How does a nanobody grip a patch of strands and loops where lysine and arginine side chains lie interspersed with aspartates? That is the problem posed by this site on a PRC-barrel domain-containing protein from Halobacteria. Charged groups give up their water reluctantly, and a residue that suits one may repel its neighbor.

The target sequence is: MCATFTAEDEGKDVVNDNGDQIGIVTEVDAGTAYVDPDPNVTDTFKSQLGWGDADEEAYPLDENNVKAVTDREIRLKRL

The starting nanobody is: QVQLQESGGGLVQPGGSLRLSCAASGSISNFDEMGWYRQAPGKQREQVATITRGGSTDYADSVKGRFTISRDNAKNTVYLQMNSLKPEDTAVYYCNADNFGLPPGLSDSWGQGTQVTVSS

Structure prediction before any mutation:
């Protein structure tokens, strides 16, 4: 049973455990949220999220890294 | 690692109130943040209310003015007072405690959840 994202989650900020913005959800497709990373995100942090492929316009967010959602944000676990 | 046990859930009519308790097996004064989260079937877990070691609170917009988080360090318990309940509040409610001094993957402790159902 996977938790899913819906179209209501498009446009939400994706934040780390400190509340720093790391990206924005640009699309939800088949329950998966796709994130456009903030330019300030380090390669190390991208790798921790599984975003180690070549530069992409958006990356799928692994729900295992999600602590919780709010009305405006997707809050990630500490990595 | 501390164990957390939620209680106080149940079936209640719209407009009713419940008080959830989260009892910890050890001291809660050591956690940097504790809080309540809820998950309805098929949805992502939603942050409901949090309280920091320093006493700062944060609430989801949907519960502001209706829910109040508090803690009692002497009893190692965190509470969620839920007033003016609505069917939309129906979910399993989880307690979480986060110790930022522990490594990632070990820092969070979660309870097993308590069901809250708001229905006529």
């Amino acid at each position: 049973m996977c938790a899913t994202f819906t179209a209501e989650d498009e446009g939400k900020d994706v934040v780390n455990d400190n509340g720093d913005q790391i990206g924005i959800v640009t699309e939800v497709d088949a329950g998966t949220a796709y994130v456009d990373p903030d330019p300030n995100v380090t390669d190390t942090f991208k790798s921790q999220l599984g975003w180690g492929d070549a530069d992409e316009e958006a990356y799928p967010l692994d729900e295992n890294n999600v602590k919780a959602v709010t009305d405006r944000e997707i809050r990630l676990k500490r990595l | 690692q501390v164990q957390l046990q939620e209680s106080g859930g149940g079936l209640v009519q719209p407009g009713g109130s419940l008080r959830l308790s989260c009892a910890a097996s050890g001291s809660i004064s050591n956690f940097d943040e504790m809080g309540w989260y809820r998950q309805a079937p098929g949805k992502q877990r939603e942050q409901v209310a949090t309280i920091t070691r320093g006493g700062s609170t944060d609430y989801a917009d949907s519960v502001k003015g209706r829910f109040t988080i508090s803690r009692d360090n002497a009893k190692n318990t965190v509470y969620l007072q839920m007033n003016s309940l609505k069917p939309e509040d129906t979910a399993v409610y989880y307690c979480n405690a986060d110790n930022f001094g522990l490594p990632p993957g070990l820092s969070d402790s979660w309870g097993q959840g308590t069901q809250v159902t708001v229905s006529s």

All structures and binding effects here are computed, and however reasonable they look, none has been measured. Numbering runs sequentially along each chain, not by an antibody scheme.

The nanobody begins with its framework against the target's Lys67 to Val69 strand and N-terminal segment, while CDR3 reaches across to the target's Arg78 and Leu79. Each design is made from the template, the best sequence so far, and judged against it. Mutations are always in the binder.

The first design combines E33N and N96K. Glu33 in CDR1 forms a salt bridge with target Arg75, and Asn96 in CDR3 hydrogen-bonds to target Lys67. The pair is predicted to be severely damaging, and no reliable binding pose emerges. Losing an acid and putting lysine beside lysine could both contribute.

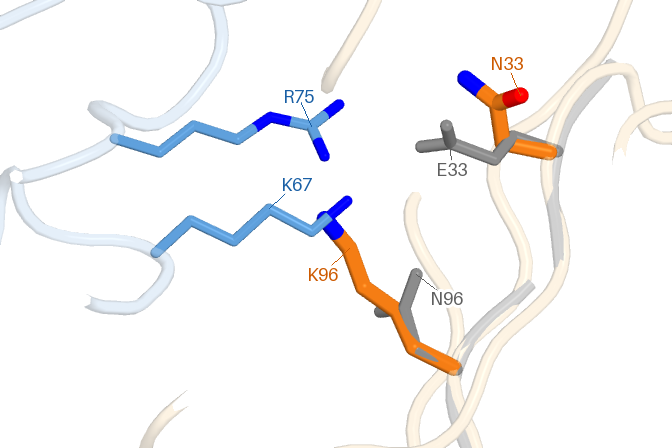
E33N and N96K overlaid on the template pose near target Lys67 and Arg75, with old side chains gray, new ones orange and target residues blue. Only one of the repeated predictions is pictured each time, with dashes for its possible hydrogen bonds; some don't hold up in repeat predictions, and the text doesn't count them.

N96F alone replaces that hydrogen-bond partner of target Lys67 with an aromatic ring. It is predicted to diminish binding sharply. The complex cannot be placed with confidence; presumably the ring is too bulky or too nonpolar for a spot next to the lysine's charge.

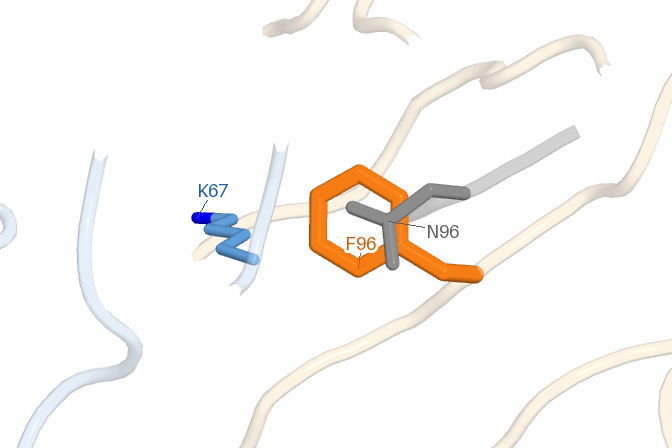
N96F beside target Lys67.

F100Y, L102T and P104I remodel CDR3. Phe100 and Leu102 make backbone hydrogen bonds to target Arg78, Phe100 also rests against it, and Pro104 lies on target Arg78 and Leu79. The set is predicted to be tolerated, with no gain, so the template stays. Tyr100 only grazes target Asp17 and Asn18, Thr102 brushes Arg78, and Ile104 finds no lasting partner. In the framework, Asp61 gains a backbone hydrogen bond to target Asp71, while Gln44 loses its packing on target Thr4. These loop contacts seem to be negotiable.

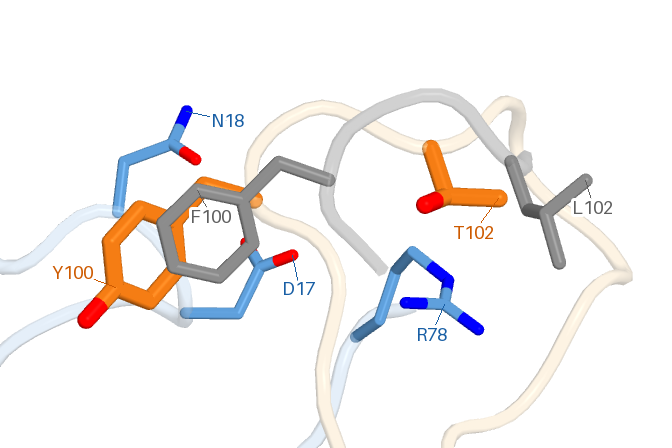
F100Y and L102T near target Asp17, Asn18 and Arg78, with the template overlaid on the new pose.

Next, F100Y is paired with D98N. Asp98 forms salt bridges with target Lys67 and Arg78, the arginine that Phe100 also touches. The result is computed to be strongly unfavorable, with no dependable pose. Since tyrosine was accommodated in the previous design, suspicion falls on the lost charge.

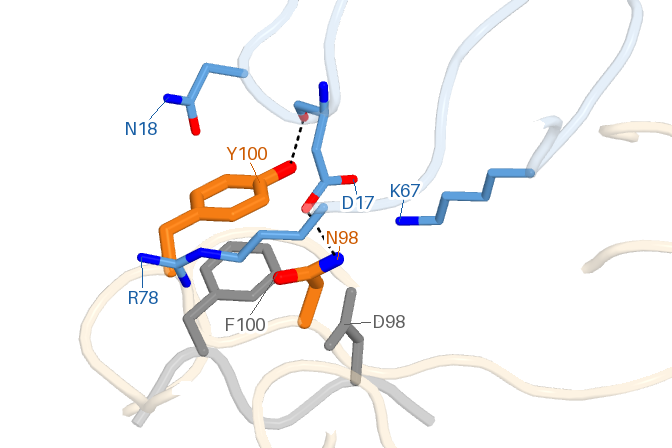
F100Y and D98N with target Asp17, Asn18, Lys67 and Arg78.

D98N by itself turns the acid between target Lys67 and Arg78 into an amide. Predicted binding falls steeply, and the pose is again uncertain. Asparagine is nearly the same size and shape as aspartate, so the negative charge is probably what matters.

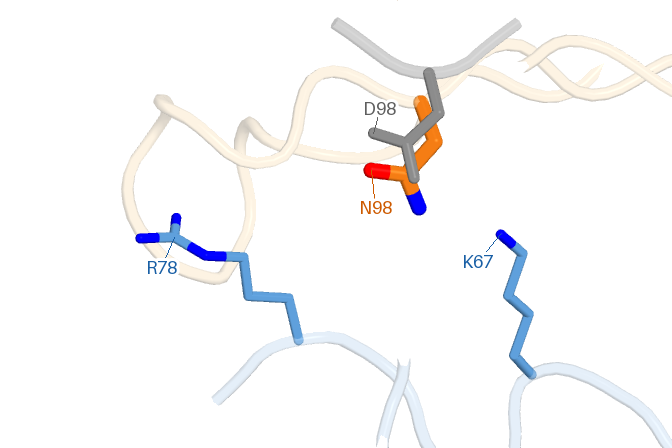
D98N with target Lys67 and Arg78.

E33Q, D98R and F100L together alter the salt bridge to target Arg75, the bridges to Lys67 and Arg78, and the ring lying on Arg78. This design is predicted to be highly damaging. No trustworthy contacts can be read, but neutralizing one acid and reversing another would be expected to suit these basic residues poorly.

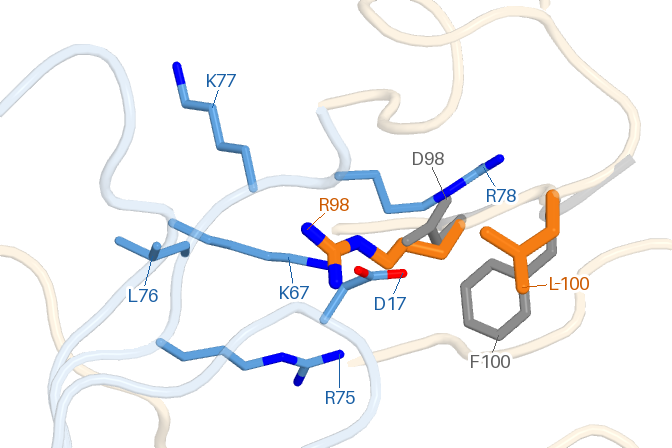
D98R and F100L overlaid on the template pose, with target residues including Asp17, Lys67, Arg75 and Arg78.

E33D with F100L shortens the acid that reaches target Arg75 and swaps the ring on target Arg78 for a branched chain. The combination is predicted to diminish binding, and its pose is unresolved. Aspartate may fall short of the arginine, though this design alone cannot separate the mutations.

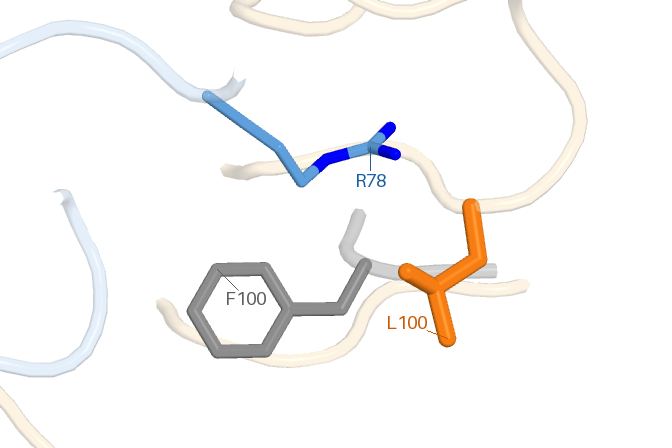
F100L, from the double mutant, beside target Arg78.

F100L now comes alone, changing only the side chain resting on target Arg78. It is computed to be neutral and is not carried forward. Leucine keeps both the packing and the backbone hydrogen bond, so an aromatic ring appears unnecessary. That points to E33D as the likely liability in the preceding pair.

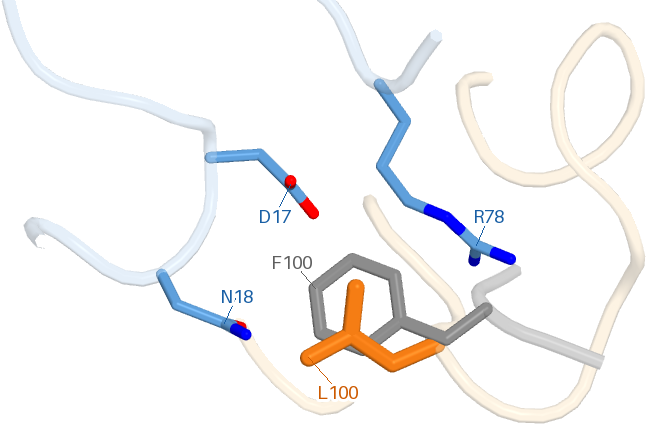
F100L with target Asp17, Asn18 and Arg78.

D98E and F100D lengthen the acid bridging target Lys67 and Arg78 and put another acid in place of the ring on Arg78. The pair is predicted to be advantageous and becomes the template. Glu98 retains only the bridge to Lys67, Asp100 keeps the backbone bond to Arg78, and binder Asp61 gains a backbone hydrogen bond to target Asp71. Extra negative charge near the basic residues may help, but both new acids also sit close to target Asp17, so the contacts explain the gain poorly.

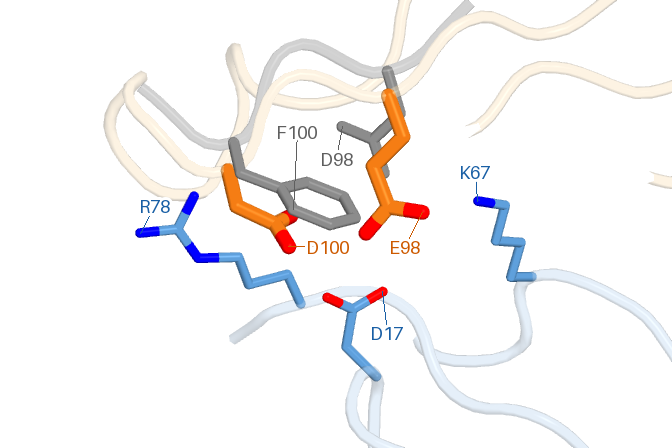
D98E and F100D among target Asp17, Lys67 and Arg78.

On this template, D100S, L102A and P104D change the residues whose backbones bond to target Arg78, along with the proline covering Arg78 and Leu79. The design is computed to be unfavorable. Ser100 and Ala102 make no persistent contact, and Asp104 scarcely reaches Arg78. Binder Glu46 and Glu98 move clear of target acids, but that relief apparently does not repay the loosened loop.

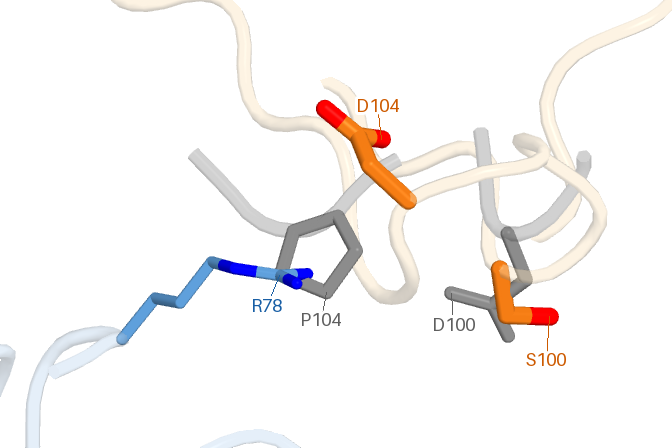
P104D and D100S near target Arg78, with the template overlaid on the new pose.

N96L and D108N both concern target Lys67, which hydrogen-bonds to Asn96 and forms a salt bridge with Asp108. Together they are predicted to diminish binding greatly, leaving no well-defined complex. A plausible cause is that the lysine's charge loses polar partners, though neither mutation can be singled out.

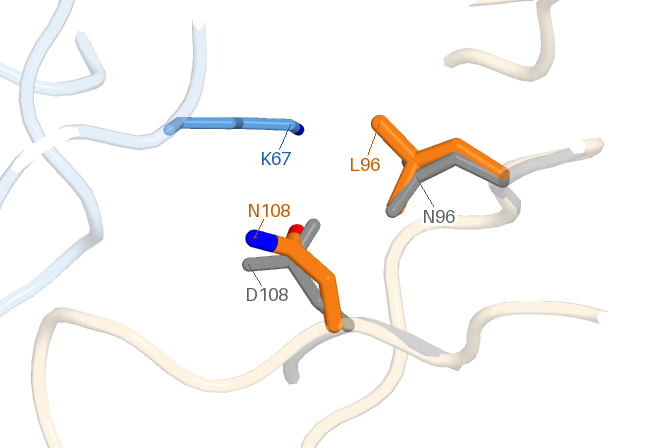
D108N and N96L overlaid on the template pose around target Lys67.

E98K, L102T and P104Y replace the acid paired with target Lys67, the leucine whose backbone binds target Arg78, and the proline on Arg78 and Leu79. The computed effect is very unfavorable, and no convincing pose is found. Given D98N, the charge reversal is the leading suspect, although a bulky tyrosine could add to the cost.

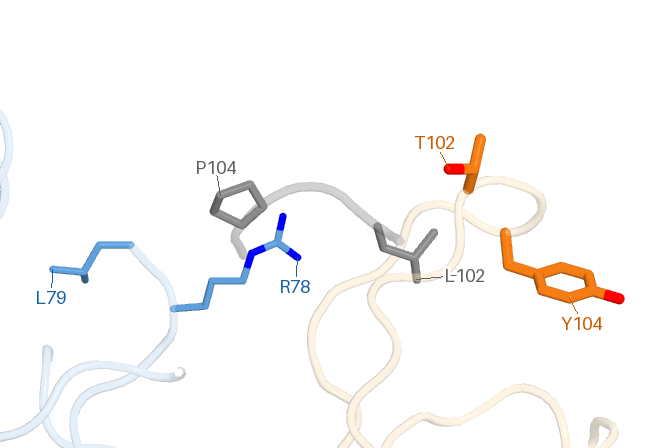
P104Y and L102T overlaid on the template pose by target Arg78 and Leu79.

D100G and D108G remove two acidic side chains from CDR3. Asp100 lies near target Asp17 and bonds to target Arg78 through its backbone, while Asp108 pairs with target Lys67. The double mutation is predicted to be heavily damaging, and the nanobody's placement becomes uncertain. Glycines may make the loop too flexible, but this design also shares the loss of Asp108 with the N96L and D108N pair, which suggests that its salt bridge matters.

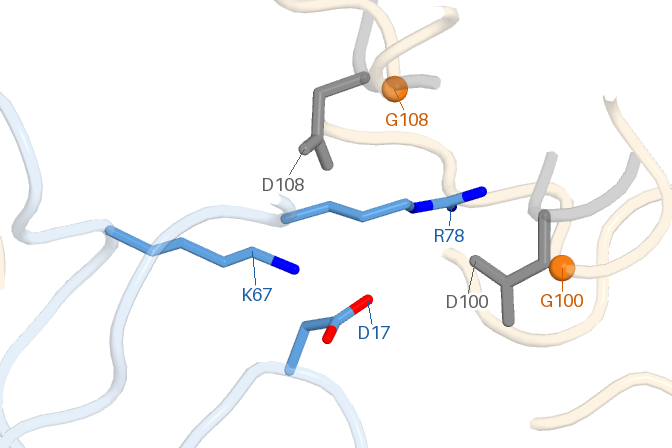
D100G and D108G with target Asp17, Lys67 and Arg78.

E98R changes only the glutamate that bridges to target Lys67 and lies near target Asp17. It is predicted to be severely damaging, with no settled binding geometry. Arginine might in principle pair with Asp17, but the nearby basic residues seem to dominate what this position prefers.

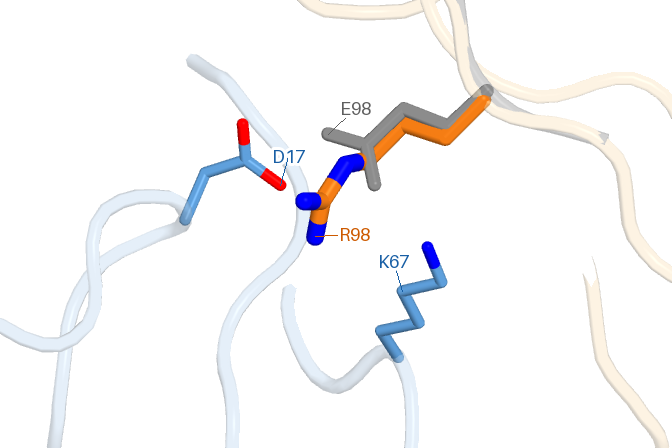
E98R overlaid on the template pose near target Asp17 and Lys67.

Two positions along, D100R reverses an acid that also lies near target Asp17 and whose backbone binds target Arg78. It is predicted to boost binding and joins the template. Arg100 forms a salt bridge with Asp17 and a hydrogen bond with target Asn18. Turning a repulsion into an attraction probably outweighs the costs: the new arginine sits close to Arg78, and binder Asn96 and Glu98 both lose their bonds to target Lys67.

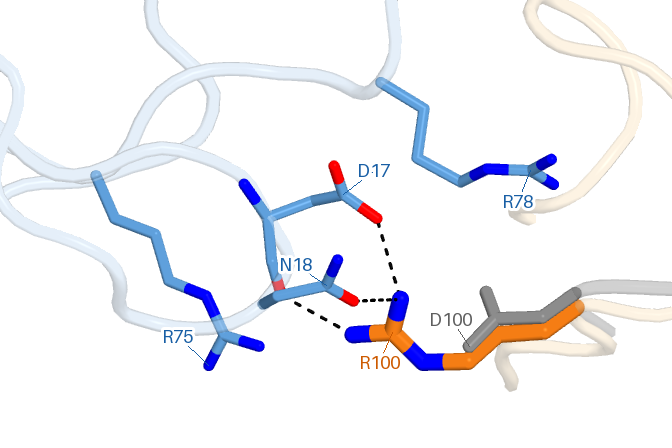
D100R with target Asp17, Asn18, Arg75 and Arg78.

D58E, P104A and S107N span two loops. Asp58 in CDR2 has no lasting contact with the target, Pro104 covers target Arg78 and Leu79, and Ser107 rests on Arg78 and hydrogen-bonds to it. The trio is computed to be favorable, and all three are carried forward. Glu58, one methylene longer, now makes a salt bridge with target Arg75. Ala104 keeps both of the proline's contacts, and Asn107 lies against Arg78 without the hydrogen bond. Elsewhere, binder Asp108 settles against target Lys67, while Arg100 loses its salt bridge to target Asp17. The new bridge is an appealing explanation, but no variant isolates its contribution.

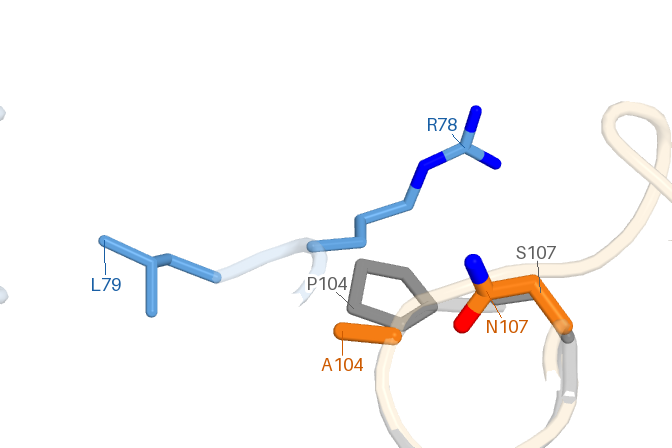
P104A and S107N beside target Arg78 and Leu79.

E58F exchanges the glutamate paired with target Arg75 for an aromatic ring. It is predicted to be tolerated, without improvement, so the template keeps glutamate. Phe58 leans on target Thr70 instead, and binder Gln47 loses its hydrogen bond to Arg75. Either the new packing compensates or the salt bridge is worth little by itself.

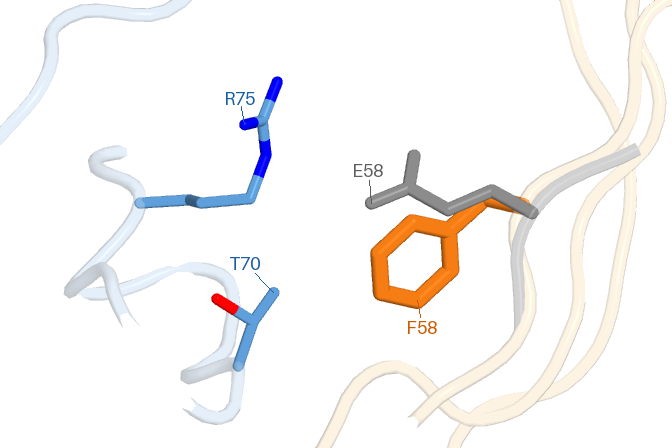
E58F with target Thr70 and Arg75.

A104I puts a larger, branched side chain where alanine touches target Arg78 and Leu79. Predicted binding diminishes. Ile104 meets Arg78 but no longer Leu79, and binder Tyr37 and Asp108 lose their packing on target Lys67, although Asn96 regains its hydrogen bond there. The extra bulk may shift the loop enough to disturb the neighboring contacts.

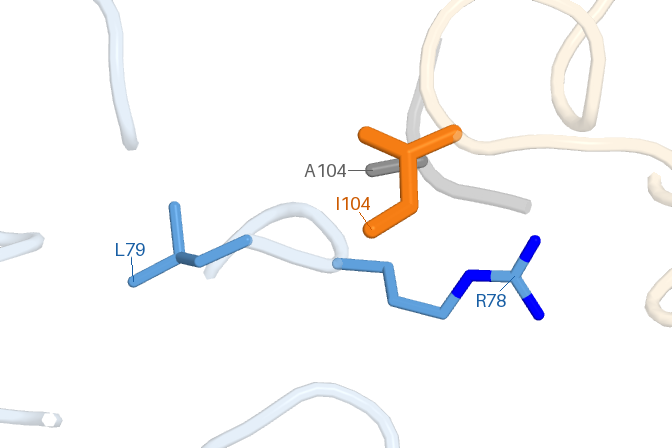
A104I beside target Arg78 and Leu79.

The best design overall carries D58E, D98E, F100R, P104A and S107N relative to the start. It is predicted to bind far better than the starting nanobody, and its interface is modelled with confidence.

Its sequence is: QVQLQESGGGLVQPGGSLRLSCAASGSISNFDEMGWYRQAPGKQREQVATITRGGSTEYADSVKGRFTISRDNAKNTVYLQMNSLKPEDTAVYYCNAENRGLPAGLNDSWGQGTQVTVSS

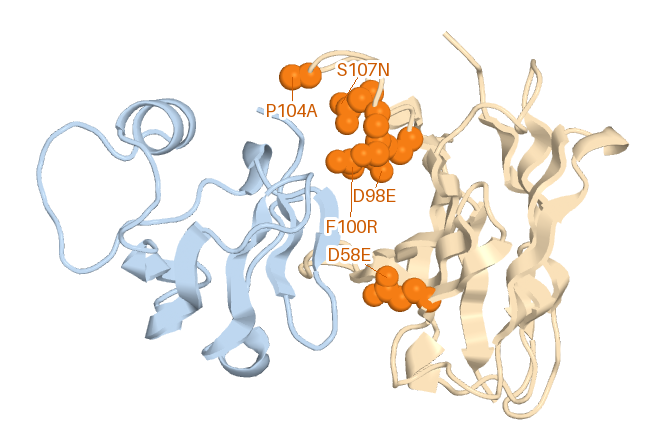
The whole final complex, with the target pale blue, the binder pale orange and the side chains that differ from the start as orange spheres.

The predictions favor a binder that lays its framework along the target's strand and matches the surrounding charges one position at a time. Binder Arg45 and Gln47 make backbone hydrogen bonds with target Val69, Gly42 and Gln44 hold the N-terminal segment, Asp61 pairs with target Arg72, and Tyr37 and Trp110 lie against target Lys67. None of these was mutated, so their importance is inferred from the model alone.

Around target Lys67, the predictions favor an acid at binder position 98, asparagine at 96 and probably aspartate at 108. Glutamate also seems preferable at 33, which starts out paired with target Arg75. Positions 33, 96 and 98 show no persistent contact in the final model, so those preferences rest on the earlier templates.

Near target Arg78 and Leu79, the favored CDR3 keeps its backbone hydrogen bonds from positions 100 and 102 and has a compact alanine or proline at 104. Position 100 accepts varied side chains, with arginine reaching toward target Asp17 and Asn18 doing best, and position 58 takes glutamate or phenylalanine about equally well. The changes to avoid, by these predictions, are a neutral or positive residue at 98, a large side chain at 96, loss of the acid at 108, and added bulk in place of Ala104.